User: Which surface of the target, a Streptomyces peptidoglycan-binding domain-containing protein, does this minibinder cover?

Target: MRRKFTAAALAILSVTGLLASSATAHASVSNGYISGSGSLLDDLGDEGDIHPGNISGATAVWQAILWADGYLDFSYASSVDCNFGPATKAATKAWQADHDLDDDGIVGKKTFSAAGKYLIDAGLSATNRNMRIVEYDSPKSSLRVIAQRNETNGRWLVMIGSSATYRYASYTSC

Starting binder: MSKYYYQIGKDKRTGEETLFVFLSNGEPVLKFPLSKIKSAEEVIKKLELIPVPEEDKKKIKKLYFEQ

Backbone model:
Amino acid sequence: MRRKFTAAALAILSVTGLLASSATAHASVSNGYISGSGSLLDDLGDEGDIHPGNISGATAVWQAILWADGYLDFSYASSVDCNFGPATKAATKAWQADHDLDDDGIVGKKTFSAAGKYLIDAGLSATNRNMRIVEYDSPKSSLRVIAQRNETNGRWLVMIGSSATYRYASYTSC
Amino acid sequence: MSKYYYQIGKDKRTGEETLFVFLSNGEPVLKFPLSKIKSAEEVIKKLELIPVPEEDKKKIKKLYFEQ
């Protein structure tokens, strides 16, 4: 009655579907952008890492989350600047500690996944039906920060600092 | 010089009275449900928001608010 195959067989059947989803999520990181497909709710599940010294749109997504949750107490324009500097590191460590995560100041898969629990799929944009509206519904504050997902390529867009427009959440450029 | 505009109304997706913040191109970037803030006036002042221009209010209402 000691059939380790029972767990492996169940894992194989479940894993076949999960592997397809996981492969898609891993491909999103290797494509150089915060991205996803299908359900919005797991889009942050395989994102990261970003860390001190990064200058990127992916950093700006994380800074928008930190700002919405009150860990960055500057203006939005000053807080969401793409620059993972000392203030962003300190805010990240505080956010991680408050969510029972290792407070290493590095935003990896576990940290992004924890934030992903607060995403709301608000449907397609009223002005561009190729964009899905992503709302981060802060558990700490009264506000929702809005991002977008391009439904053709799965890439996220975020409003960066003083920008008048949404920009792609690249891992390598602001 | 403020880049951000506001309009208050009943959010068609949630049914809640909500302060929406827009970029100059009409894209929303922030939402504040009124039930969860002390004062819409305080948010408007702190963020230096200006009202959505009168000529755009009906369009914005149709897009984002319950009629």

Model: It covers an exposed strand edge and its surroundings. The binder's third strand pairs with the backbone of target Arg144 and Ile146, near target Trp67, Leu143, Met159 and Tyr166. Every structure and change in binding here is a prediction, not a measurement.

User: True or false: changing binder Glu27 to Ser and Lys36 to Ser would boost affinity.

Model: False; predicted affinity falls sharply. Glu27 hydrogen-bonds to target Gln148 and rests against target Tyr166, while Lys36 contacts target Ser142. With both serines, no reliable bound structure emerges, and neither substitution can be blamed individually.

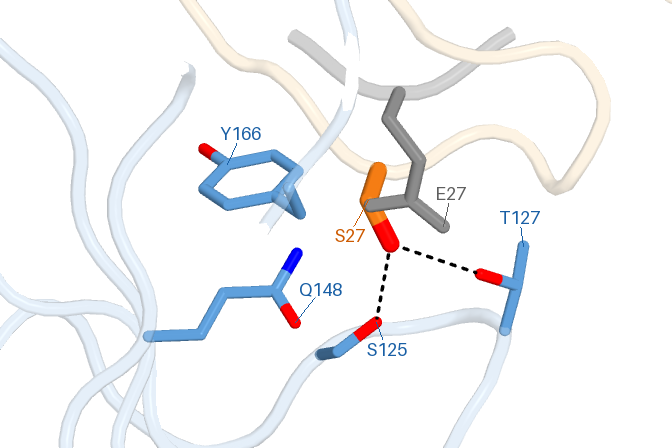
Glu27 to Ser near target Gln148 and Tyr166, with the old side chain gray, the new one orange and target residues blue. Throughout, dashed lines are the polar contacts of just the one model drawn; the text follows the consensus of the predictions, so the two can differ.

User: Do Lys31 to Arg and Leu63 to Ile together improve or worsen binding?

Model: They greatly worsen predicted binding. Lys31, on the pairing strand, forms a salt bridge with target Glu135, and Leu63, in the second helix, touches target Ala126. Both substitutions preserve chemical character but alter shape. The variant has no dependable pose to show which matters.

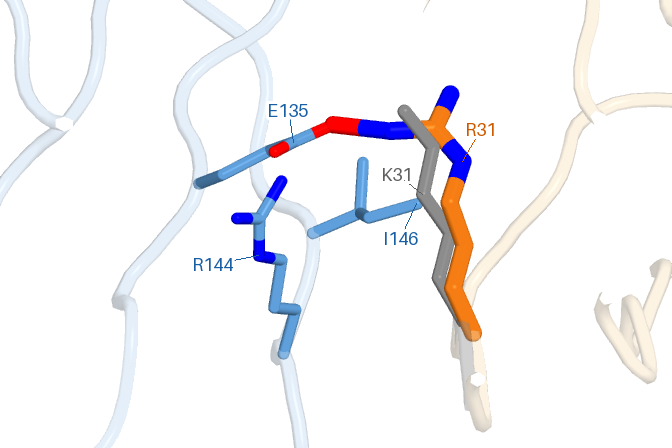
Lys31 to Arg beside target Glu135, Arg144 and Ile146.

User: Claim: the Arg13 to Leu design and the parent, the best so far, bind about equally.

Model: True, as modelled. Either side chain at this loop position lies against target Ala122, suggesting that the contact needs no positive charge.

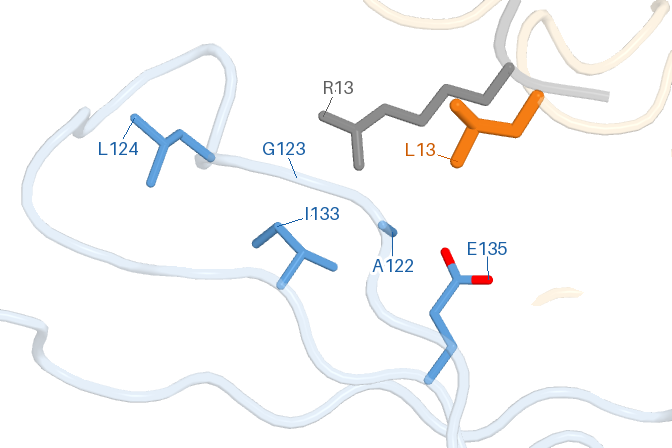
Arg13 to Leu near target Ala122.

User: True or false: Tyr64 to His would raise affinity.

Model: False; expected affinity drops. Tyr64, in the second helix, leans on target Ala126. The smaller, more polar histidine may cover that methyl group poorly, though its placement is too uncertain to tell.

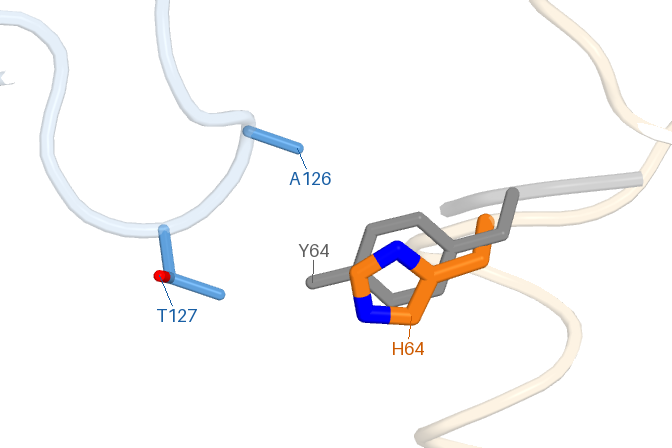
Tyr64 to His near target Ala126 and Thr127.

User: Can you tell me whether Phe32 to Trp helps or hurts?

Model: It helps predicted binding, and this design becomes the parent. Both rings meet target Leu143 from the pairing strand, and binder Lys31 now also touches target Arg144. The strand may settle differently, which need not mean that bulk itself is favored.

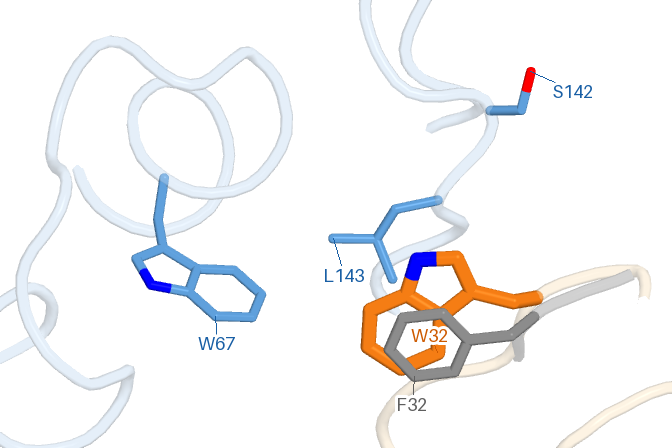
Phe32 to Trp with target Trp67, Ser142 and Leu143.

User: Claim: Leu30 to Val leaves binding about equal to the parent's.

Model: False; it is predicted to bind worse. Leu30 reaches from the strand to target Trp67, Tyr76, Leu143 and Val145. The shorter valine keeps only Trp67 and Leu143, and binder Glu27 loses a hydrogen bond to target Thr127. In this parent, valine seems to underfill the hydrophobic patch.

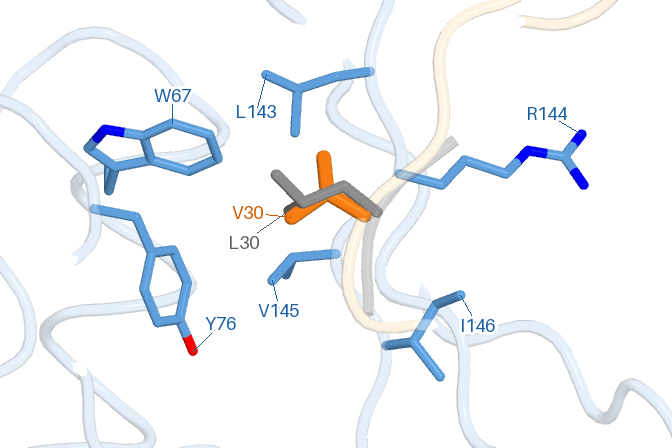
Leu30 to Val among target Trp67, Tyr76, Leu143 and Val145.

User: True or false: Asn25 to Tyr would strengthen binding.

Model: False; computed affinity goes down. Neither residue at this loop position touches the target consistently, but binder Glu27 loses its hydrogen bond to target Gln148. Asparagine may help shape the loop that presents Glu27.

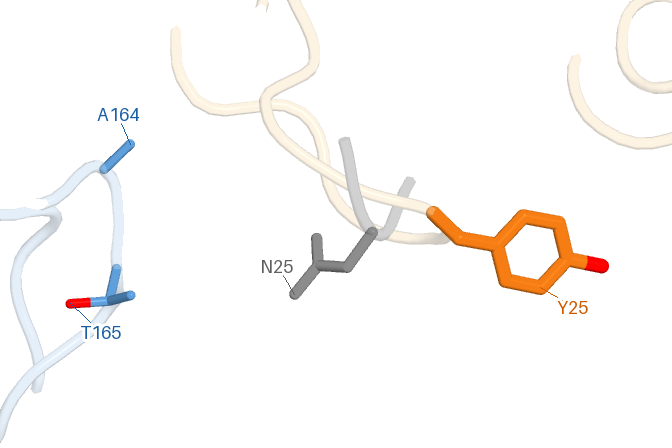
Asn25 to Tyr near target Ala164 and Thr165.

User: Does Ile37 to Ser improve or worsen binding?

Model: It improves predicted binding and is carried forward alongside Trp32. Neither residue at this loop position has a lasting target contact. However, binder Lys31 moves away from the positive charge of target Arg144 and lies against target Glu135, so reduced repulsion may contribute indirectly.

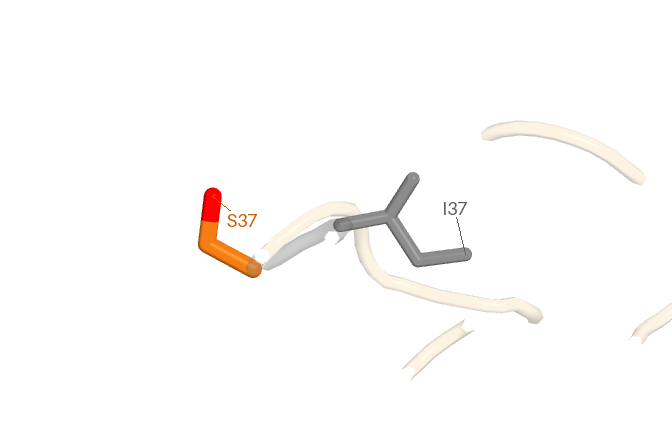
Ile37 to Ser, with no target residue close enough to be drawn.

User: Claim: the Val29 to Ala design binds about as well as the parent.

Model: True, in the prediction. Alanine keeps the backbone hydrogen bond to target Ile146 and the contact with target Met159, while binder Tyr4 picks up target Ala164. Backbone pairing probably matters more here than side-chain size.

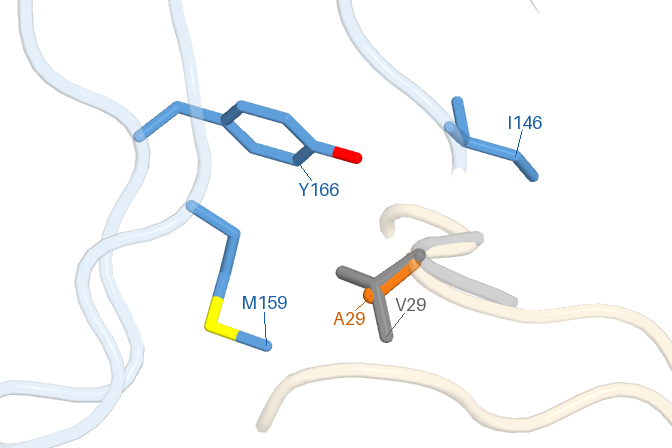
Val29 to Ala beside target Ile146, Met159 and Tyr166.

User: True or false: Leu30 to Val with Trp32 to Ala would boost affinity.

Model: True; predicted affinity rises greatly, making this the new parent. Val30 keeps target Trp67 and Leu143 but loses Val145. Trp32 hydrogen-bonds to target Ser142 and lies against Leu143, whereas alanine only grazes them. Meanwhile, binder Pro33 gains contact with target Arg144, and binder Lys46 forms a salt bridge with target Asp73.

Two smaller side chains may let the binder settle into a better fit. Val30 alone fares worse in an earlier parent and Ala32 is untested alone, so the gain belongs to the pair in this setting.

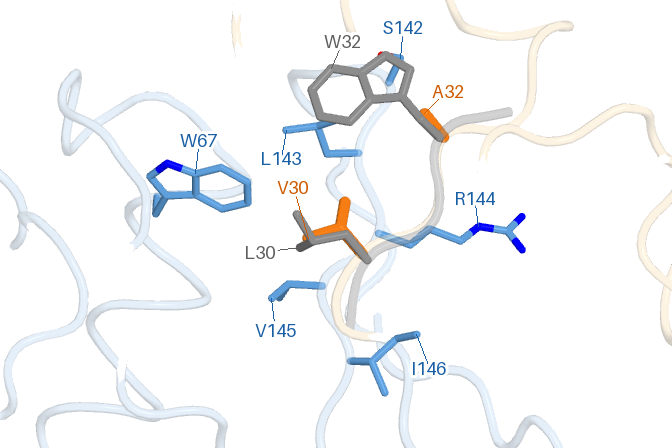
Leu30 to Val and Trp32 to Ala near target Trp67, Ser142, Leu143 and Val145.

User: Is Val29 to Met better or worse for binding?

Model: Neither; it looks neutral in the model, so the parent stays. Methionine adds contact with target Tyr76 while keeping target Met159 and the backbone bond to Ile146. Again, side-chain size seems secondary here.

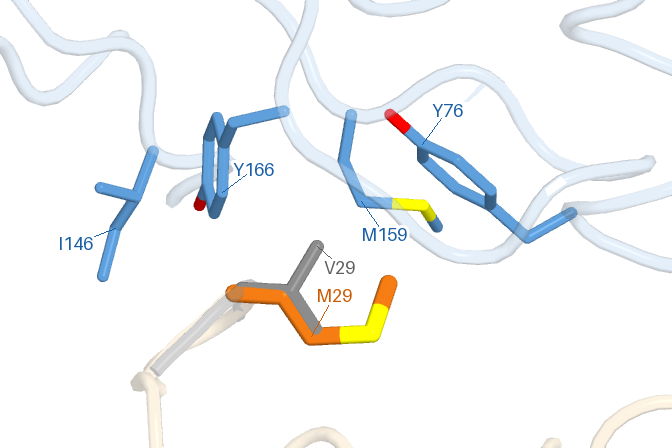
Val29 to Met with target Tyr76, Ile146 and Met159.

User: Claim: Glu27 to Gln binds about the same as the parent.

Model: True, as computed. Glutamine loses the hydrogen bonds to target Thr127 and Gln148 but still rests on target Tyr166. Those bonds appear dispensable in this parent, perhaps because water satisfies the same groups.

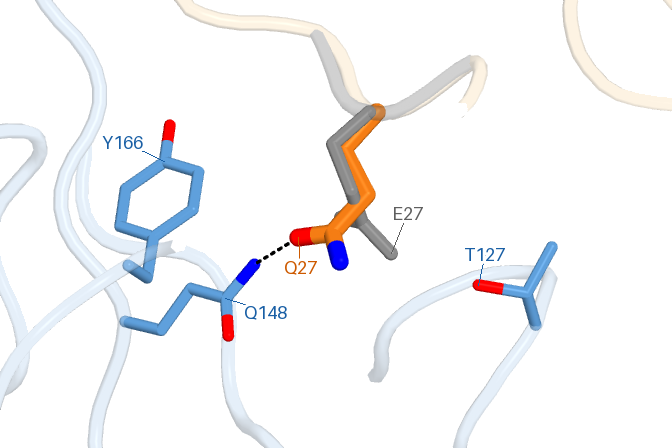
Glu27 to Gln near target Thr127, Gln148 and Tyr166.

User: True or false: Arg13 to Tyr with Tyr64 to His would increase affinity.

Model: False; predicted affinity declines. Tyr13 keeps target Ala122, adds Gly123 and hydrogen-bonds to the backbone of target Asp121. His64, however, largely loses tyrosine's contact with target Ala126, and the salt bridge from binder Lys46 to target Asp73 disappears. His64 is the likelier cause, since it also hurts on its own in the starting design.

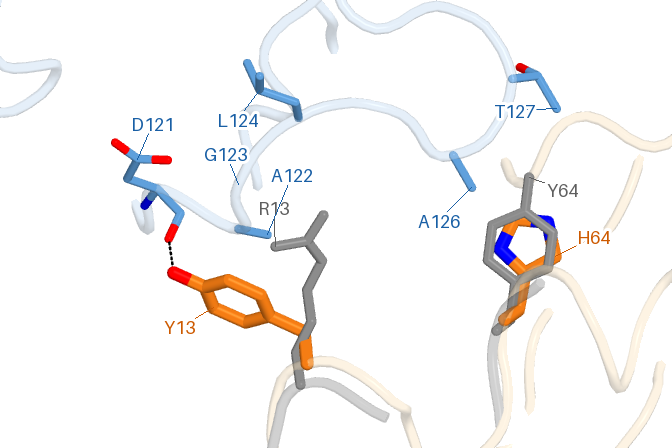
Arg13 to Tyr and Tyr64 to His near target Asp121, Ala122, Gly123 and Ala126.

User: Does Leu23 to Arg improve or worsen binding?

Model: Neither; expected affinity stays level, and the parent is kept. From its loop, Leu23 touches target Met159, Ala164 and Tyr166. Arginine keeps only Met159 but hydrogen-bonds to the backbone of target Ser163, while binder Asn25 bonds to the backbone of Ala164. The polar gains may offset the lost packing.

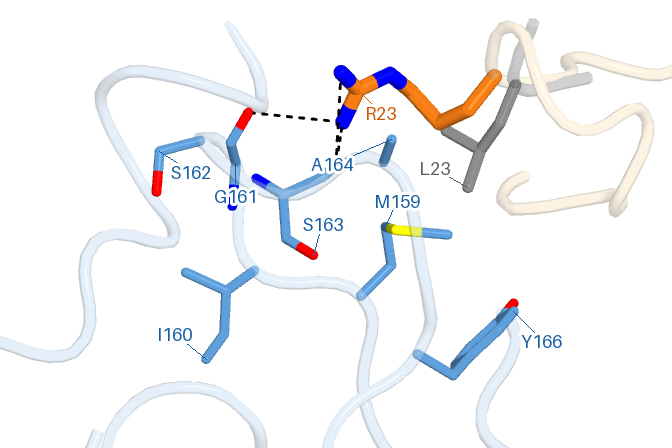
Leu23 to Arg with target Met159, Ser163, Ala164 and Tyr166.

User: Claim: Lys31 to Met with Leu47 to Asn binds about as well as the parent.

Model: True; predicted binding is about equal. Met31 gives up the salt bridge but keeps the backbone bond to target Arg144 and lies against target Glu135, Arg144 and Ile146. In the first helix, position 47 trades leucine's contact with target Trp67 for asparagine's contact with target Ser75 and a hydrogen bond to the Tyr76 backbone. The two effects could be small or could cancel.

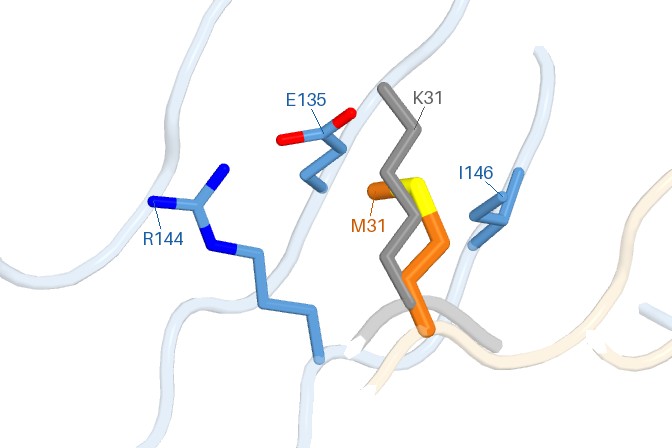
Lys31 to Met beside target Glu135, Arg144 and Ile146.

User: Which design is best overall?

Model: The one carrying Leu30 to Val, Phe32 to Ala (by way of Trp) and Ile37 to Ser. It has a confidently modelled interface and is predicted to bind far better than the start.

Final binder: MSKYYYQIGKDKRTGEETLFVFLSNGEPVVKAPLSKSKSAEEVIKKLELIPVPEEDKKKIKKLYFEQ

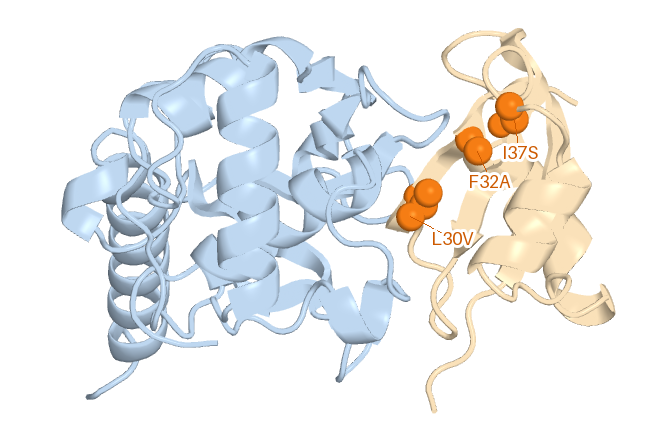
The whole final complex, with the target pale blue, the binder pale orange and side chains that differ from the start as orange spheres.

User: What does this target want from a binder?

Model: The predictions favor a strand whose backbone at binder positions 29 and 31 pairs with target Ile146 and Arg144. Position 29 accepts small or long nonpolar side chains. Position 30 suits a hydrophobic residue facing target Trp67 and Leu143, best as valine paired with Ala32, with serine in the loop at 37.

Around that strand, the best design places Leu23 and Glu27 against target Tyr166, and Leu63 and Tyr64 against target Ala126. Its Lys31, Lys36 and Lys46 meet target Glu135, Asp137 and Asp73, respectively, though not every salt bridge appears essential. Binder Leu13, Arg23 and Gln27 are each tolerated.

The predictions argue against His64, Tyr25, Val30 alongside Trp32, and the pairs Ser27 with Ser36 and Arg31 with Ile63.